A helical minibinder against an archaeal Toprim protein

We start with a 68-residue minibinder that lays two helices against a Toprim domain-containing protein from a Thermoplasmatota archaeon.

Here is the target: MRLKEELEGILDILERIKNERGDIPIIVEGKKDVKALQSLGIQRKIIKIKRGESIFRIIEELRDEHEKVIILTDWDASGGGLCYKIKKACEANTIAYDVEYRKQVIKFLKKEVKDVESIPSFIERAEKEIYSRFNREKS

And here is the starting binder: DRDDRRRRDEERDERIAKAIMPFLPPLRAALKKADKKRQSLIFALRRYAIDLLLDLFDERERRRRRRQ

Predicted structure:
Amino acid sequence: MRLKEELEGILDILERIKNERGDIPIIVEGKKDVKALQSLGIQRKIIKIKRGESIFRIIEELRDEHEKVIILTDWDASGGGLCYKIKKACEANTIAYDVEYRKQVIKFLKKEVKDVESIPSFIERAEKEIYSRFNREKS
Amino acid sequence: DRDDRRRRDEERDERIAKAIMPFLPPLRAALKKADKKRQSLIFALRRYAIDLLLDLFDERERRRRRRQ
């Protein structure tokens, strides 16, 4: 059952991110990604990468406040490249990073969504599909 | 007998699903507006409702396939 696997998977990932212990910020690509995570009940600090800013400088500034970050950039080639650059900046600044949440989202959802921004609409569509499936079929 | 119990189970599950489904949109909206303390409760309630509906749907589909 693809719908059940996808929906249960993403909700489980979101719950684990929400309940992750420690002051661990999430790094995303844009303002819409921030709004998406907040609408899903994520209360962690969320940092977006601004156009024109050095990734290295952003990570360097984070070092004083945080020992670990969660990377949730888009799952297309551009977002993967950005994820790699953030990882390298973290290594240079002795900051731990998590990419497992991102890998799990890709595992469950890459056919349905390409970015964090689209997760809320996917969940809403999935809820509507459940509702539609419970309506009795006319015989 | 087994056919009657199966029918009662199906009718019960249908009533449960129909009772729960109307709460999904309000819970989604409430999650967006809730403060930090209430967000955890609302998140859990929404997750539980969705999980239950998915389980009921799977059971409904298993029953339909067995009847064929």
């Amino acid at each position: 059952m693809r719908l059940k696997e996808e929906l249960e998977g993403i909700l489980d990932i979101l719950e684990r991110i929400k309940n992750e212990r420690g002051d661990i910020p999430i790094i995303v690509e844009g303002k819409k990604d921030v709004k998406a995570l907040q609408s899903l009940g994520i209360q962690r600090k969320i940092i977006k990468i601004k156009r024109g800013e050095s990734i290295f400088r952003i990570i360097e500034e984070l070092r004083d406040e945080h020992e670990k970050v969660i990377i949730l950039t888009d799952w297309d080639a551009s977002g993967g490249g950005l994820c790699y650059k953030i990882k390298k900046a973290c290594e240079a600044n002795t900051i731990a990073y998590d990419v497992e949440y991102r890998k799990q989202v890709i595992k469950f959802l890459k056919k349905e969504v390409k970015d964090v921004e689209s997760i809320p609409s996917f969940i809403e569509r999935a809820e509507k599909e459940i509702y539609s499936r419970f309506n009795r079929e006319k015989s | 007998d087994r056919d009657d119990r199966r029918r009662r189970d199906e009718e019960r599950d249908e009533r449960i699903a129909k009772a729960i489904m109307p709460f999904l949109p309000p819970l989604r909206a409430a999650l967006k507006k809730a403060d930090k303390k209430r967000q955890s409760l609302i998140f859990a309630l929404r997750r539980y409702a969705i999980d239950l509906l998915l389980d009921l749907f799977d059971e409904r589909e298993r029953r339909r396939r067995r009847r064929q």

The binder's first helix runs past target F134, Y131, E127 and E124 toward L40. Its second lies along the target's N-terminal helix, from K18 to K4, and reaches back to F134. Every structure and binding change we discuss comes from a computational model, not from measurement. Each candidate is built on the current lead and compared with it.

We begin with R47H/F57Y/R64E, and predicted binding worsens. The model cannot place this candidate reliably. Binder R47 had rested on target L11 and D12 and paired with E15, F57 had touched R133 and F134, and R64 only grazed the target. Any of these edits could be responsible.

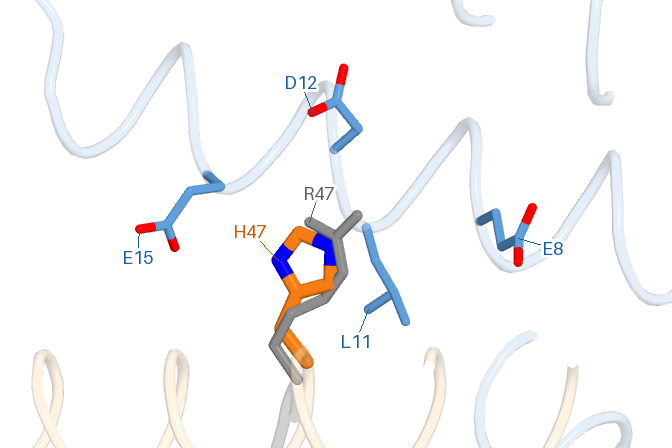
R47H near target E8, L11, D12 and E15, with the old side chain gray, the new one orange and target residues blue. Throughout, dashed lines are the polar contacts of just the one model drawn; the text follows the consensus of the predictions, so the two can differ.

Per the model, R47M alone probably impairs recognition of the target, again leaving the placement uncertain. Methionine could still cover target L11 but cannot form a salt bridge with E15, which suggests that this acidic patch wants a positive charge.

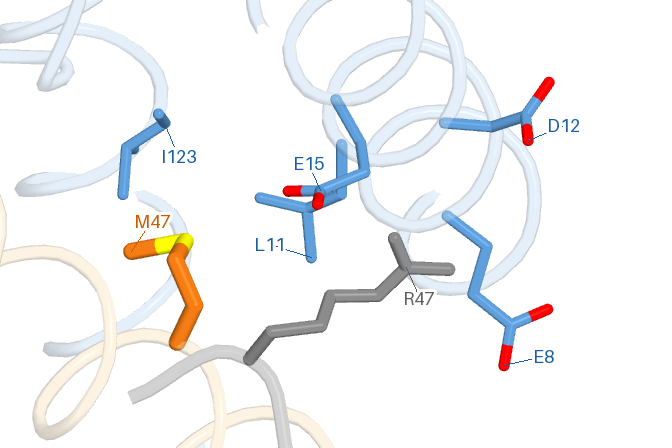
R47M beside target L11, D12 and E15.

Versus the current lead, E14R/R46L/F57S is probably an equally good binder. Binder R14 only brushes target F134, L46 gives up the salt bridge to E127, and S57 hydrogen-bonds to R133. Binder E61 also pairs with target R136. Gains and losses may cancel, and we keep the starting design.

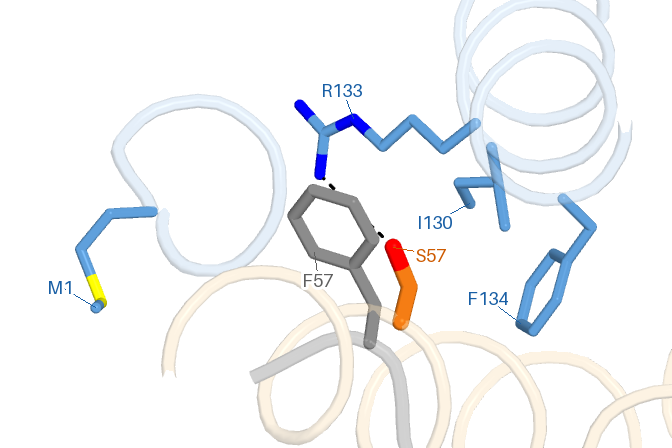
F57S with target I130, R133 and F134.

With E14Q/F43H/R60S, predicted binding weakens, and no dependable pose emerges. Binder F43 had lain against target L14, E15 and K18, while R60 hydrogen-bonded to the backbone of R133 and F134. Histidine is more polar and serine much shorter, so either may hurt, though we cannot separate the three edits.

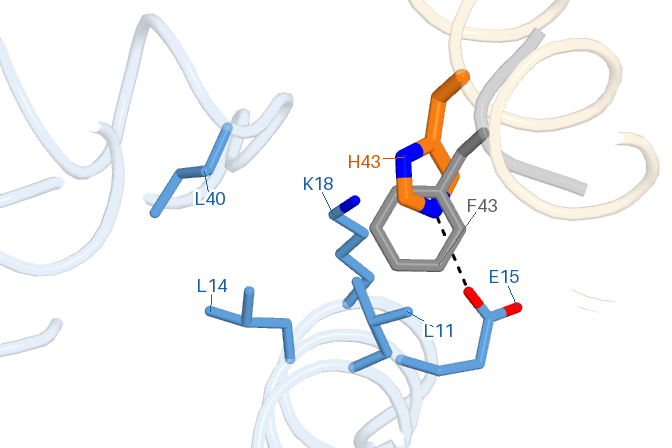
F43H among target L14, E15 and K18.

The model suggests that K18E/D51E/F57S enhances recognition. Binder E18, previously without a steady contact, grazes target K138. The longer E51 now rests against target E8 despite their like charges, and S57 still touches R133 and F134. No single edit can claim the credit, and all three enter the current lead.

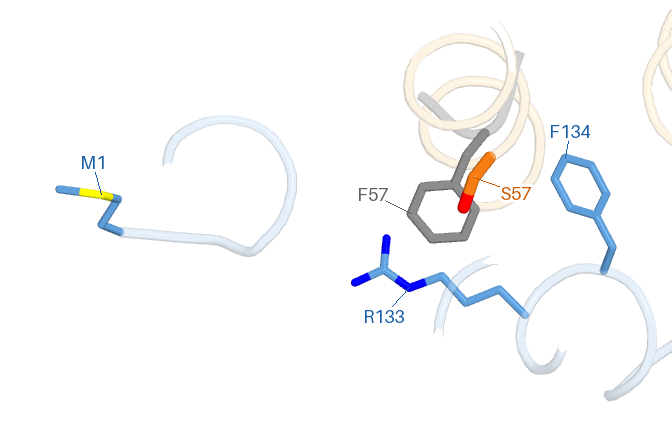
F57S near target M1, R133 and F134.

A17S/S40A/F43Y is probably a far weaker binder, with no trustworthy pose. Binder A17 had sat against target F134, S40 had skimmed K18, and F43 lay on L14. Hydroxyls at binder positions 17 and 43 may be unwelcome on those nonpolar surfaces, but neither edit is isolated.

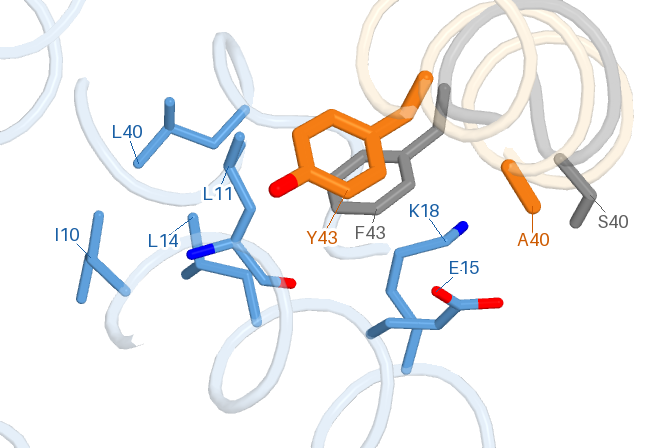
F43Y and S40A, laid onto the earlier pose, near target L14, E15, K18 and L40.

Predicted binding falls sharply with R28I, and the model cannot settle on a placement. Binder R28 had formed salt bridges with target E124 and E127. Isoleucine has neither the reach nor the charge, so that pairing looks like an anchor.

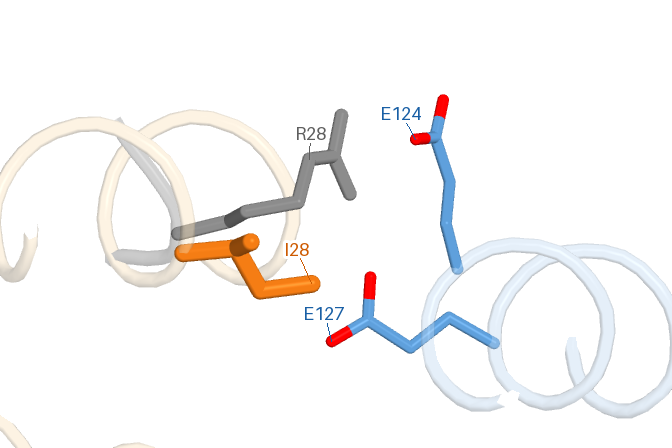
R28I, laid onto the earlier pose, facing target E124 and E127.

Per the model, E14R by itself probably improves recognition. Where the binder's glutamate hardly reached target F134, arginine hydrogen-bonds to its backbone, plausibly by reaching a carbonyl near the helix end. Binder E61 also gains contact with target R133, although D58 loses its salt bridge to K4. We carry E14R forward. Its earlier neutral showing came alongside R46L, on a different background.

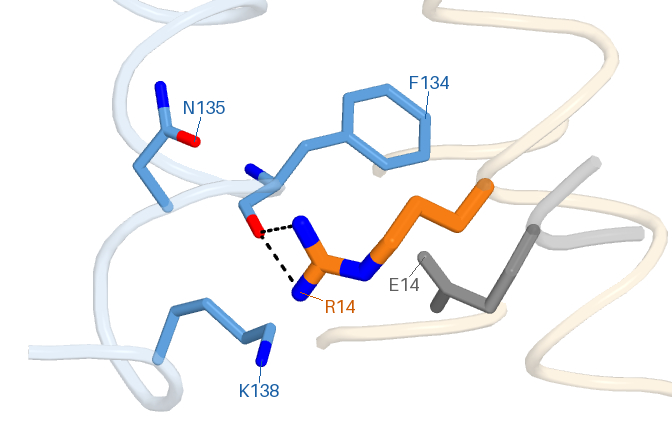
E14R beside target F134, N135 and K138.

Against this lead, L31I is likely the weaker binder. Binder residue 31 moves from target L40 and G41 to S39, and F43 loses touch with target L14 and E15. Isoleucine branches closer to the backbone, which may shift how the binder sits.

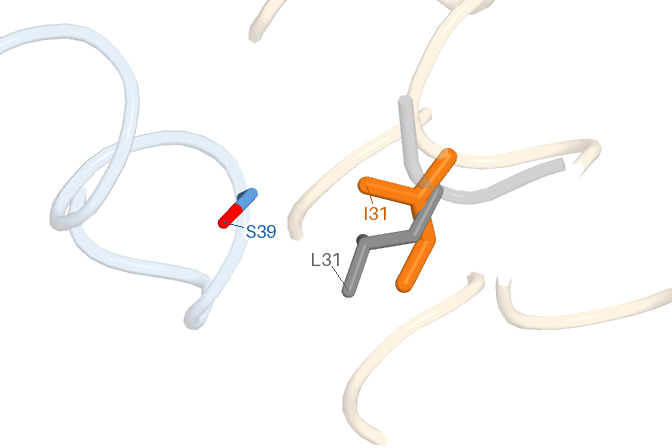
L31I beside target S39, with the old binder laid onto the new pose.

With A17L, computed binding drops steeply and the pose becomes uncertain. The binder's alanine had fitted against target F134, and there is probably too little room for leucine.

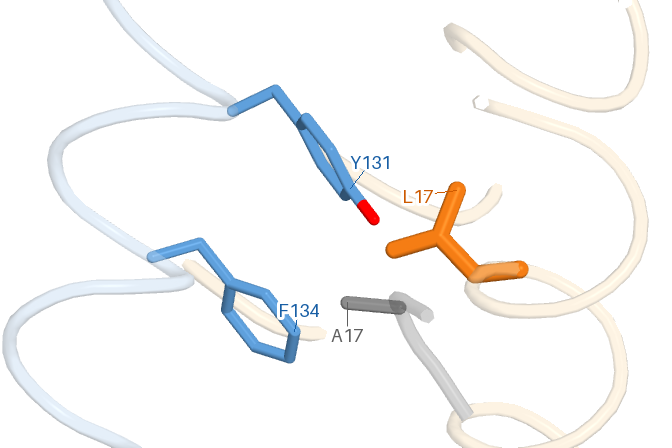
A17L next to target Y131 and F134.

The model indicates that L53E/L54F/L56Y severely impairs recognition, and it finds no convincing pose. Binder L54 had nestled among target L3, K4, L7, E8 and I130, L56 had touched F134, and L53 lay at the fringe. Added charge or bulk could each disrupt this largely nonpolar patch.

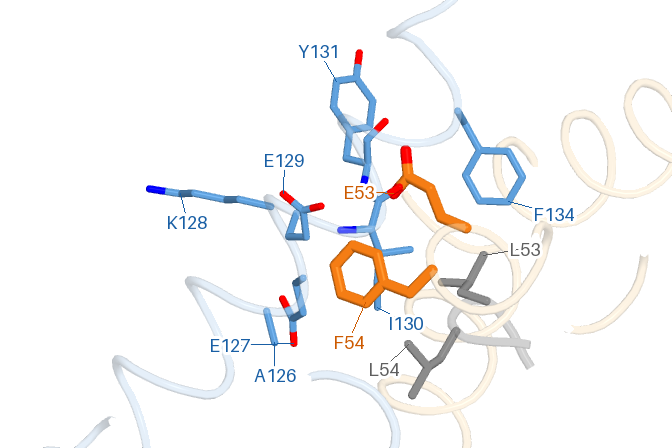
L54F and L53E, laid onto the earlier pose, near target E127, I130, Y131 and F134.

E61W is predicted to bind more weakly than the current lead. Binder E61 had touched target R133 and formed a salt bridge with R136, whereas tryptophan finds no lasting partner. This basic edge seems to favor an acid over a large ring.

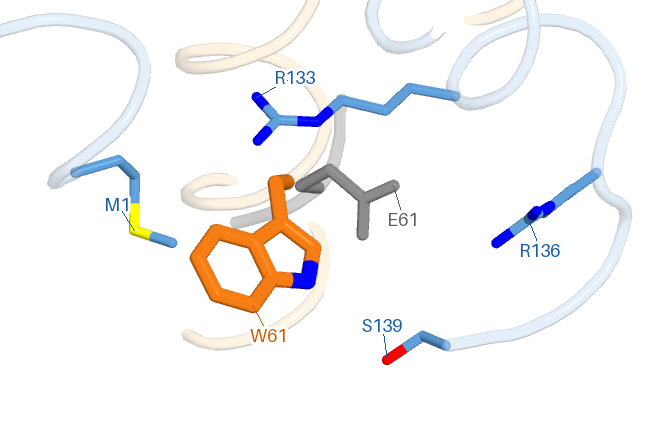
E61W near target R133 and R136.

Modelled binding is much worse with L56V, and the placement is unreliable. Binder L56 had rested on target F134. Valine is shorter and less comfortable in a helix, so it may lose the contact or unsettle the fold.

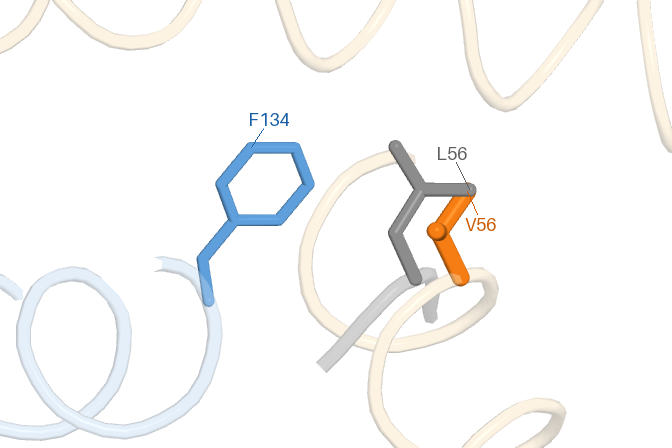
L56V beside target F134.

Per the model, D13L probably harms recognition badly. Binder D13 scarcely touched target F134, and leucine makes no steady contact. Farther along, binder S57 and E61 lose target R133, and E61 loses R136. The local contacts do not explain so large an effect.

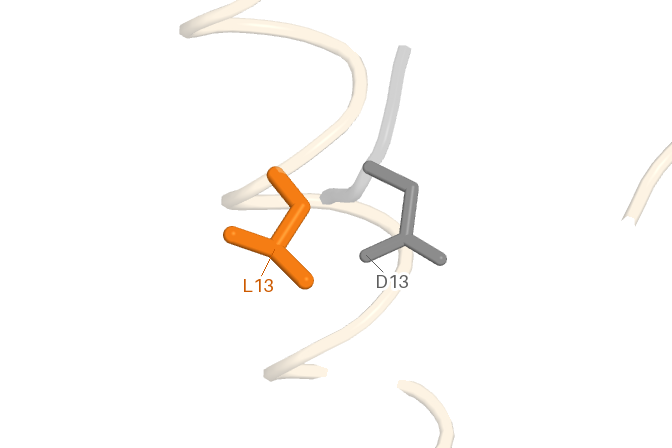
D13L, with the old binder laid onto the new pose and no target residue close enough to draw.

Compared with the current lead, E51K is probably the weaker binder. This is surprising, because lysine removes the like-charge pairing with target E8 and adds a salt bridge to D12. However, binder R47 loses its packing on target D12, so the two positive side chains may compete.

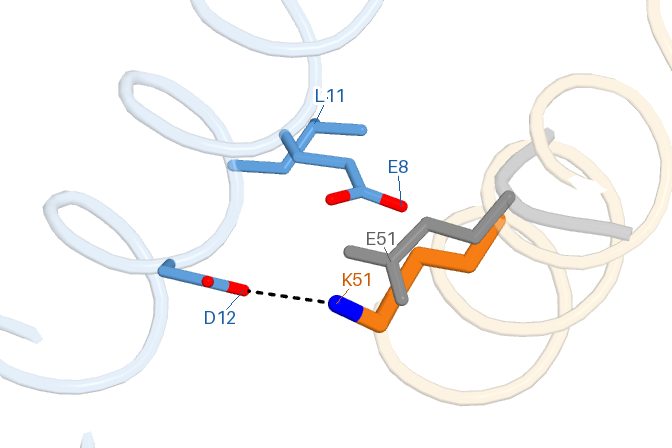
E51K with target E8, L11 and D12.

Predicted binding improves with M21Y. The binder's methionine had touched target Y131 and F134, while tyrosine lies against E127 and Y131, and binder A17 now reaches Y131 too. The broad ring may fit this stretch of helix more snugly. This candidate becomes the current lead.

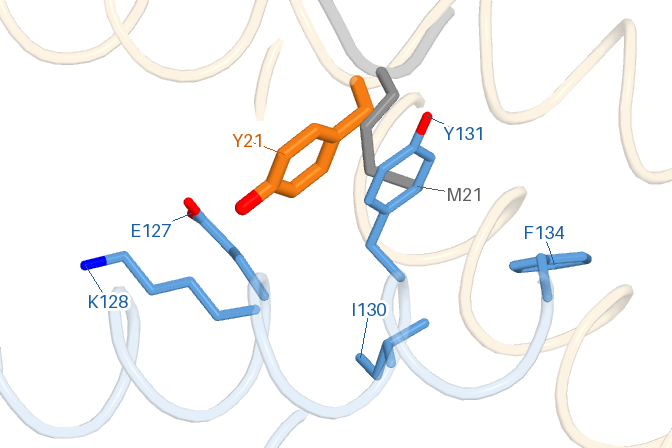
M21Y among target E127, Y131 and F134.

According to the model, E51R probably weakens recognition. Arginine replaces the binder glutamate's like-charge contact with a salt bridge to target E8, and further salt bridges appear elsewhere. These contacts do not explain the loss, but as with lysine, opposite charge alone is not enough here.

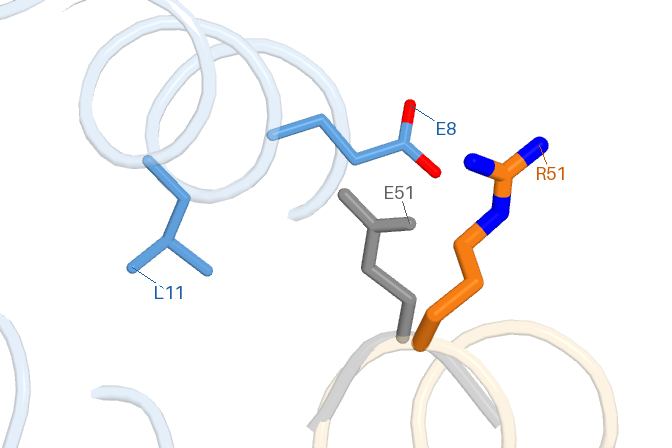
E51R near target E8 and L11.

The best design therefore carries E14R/K18E/M21Y/D51E/F57S. It is predicted to bind far better than the start, and the model is confident of its interface.

Its sequence is: DRDDRRRRDEERDRRIAEAIYPFLPPLRAALKKADKKRQSLIFALRRYAIELLLDLSDERERRRRRRQ

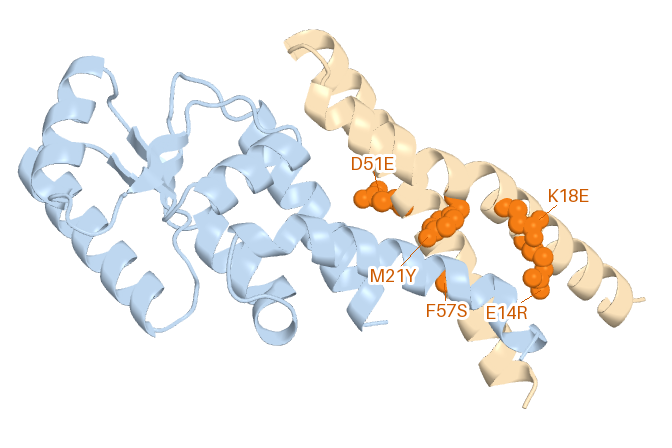
The whole final complex, with the target pale blue, the binder pale orange and the side chains that differ from the start as orange spheres.

So what does this target want? The predictions favor a nonpolar center with well-placed charges around it. Around target Y131 and F134, they favor a small alanine at binder position 17, tyrosine at 21 and leucine at 56, with arginine at 14 near the helix end. Binder L31 suits target L40 and G41. Binder F43, I50 and L54 cover the target's N-terminal helix, although none was changed alone.

Among the charges, the predictions favor binder R28 facing target E124 and E127, R47 facing D12 and E15, and E61 facing R136. They also favor keeping aspartate at binder position 13 and glutamate at 51, for reasons the contacts leave unclear. They argue against trading those salt bridges for nonpolar side chains, crowding position 17, swapping L31 or L56 for beta-branched residues, and assuming that every new salt bridge helps.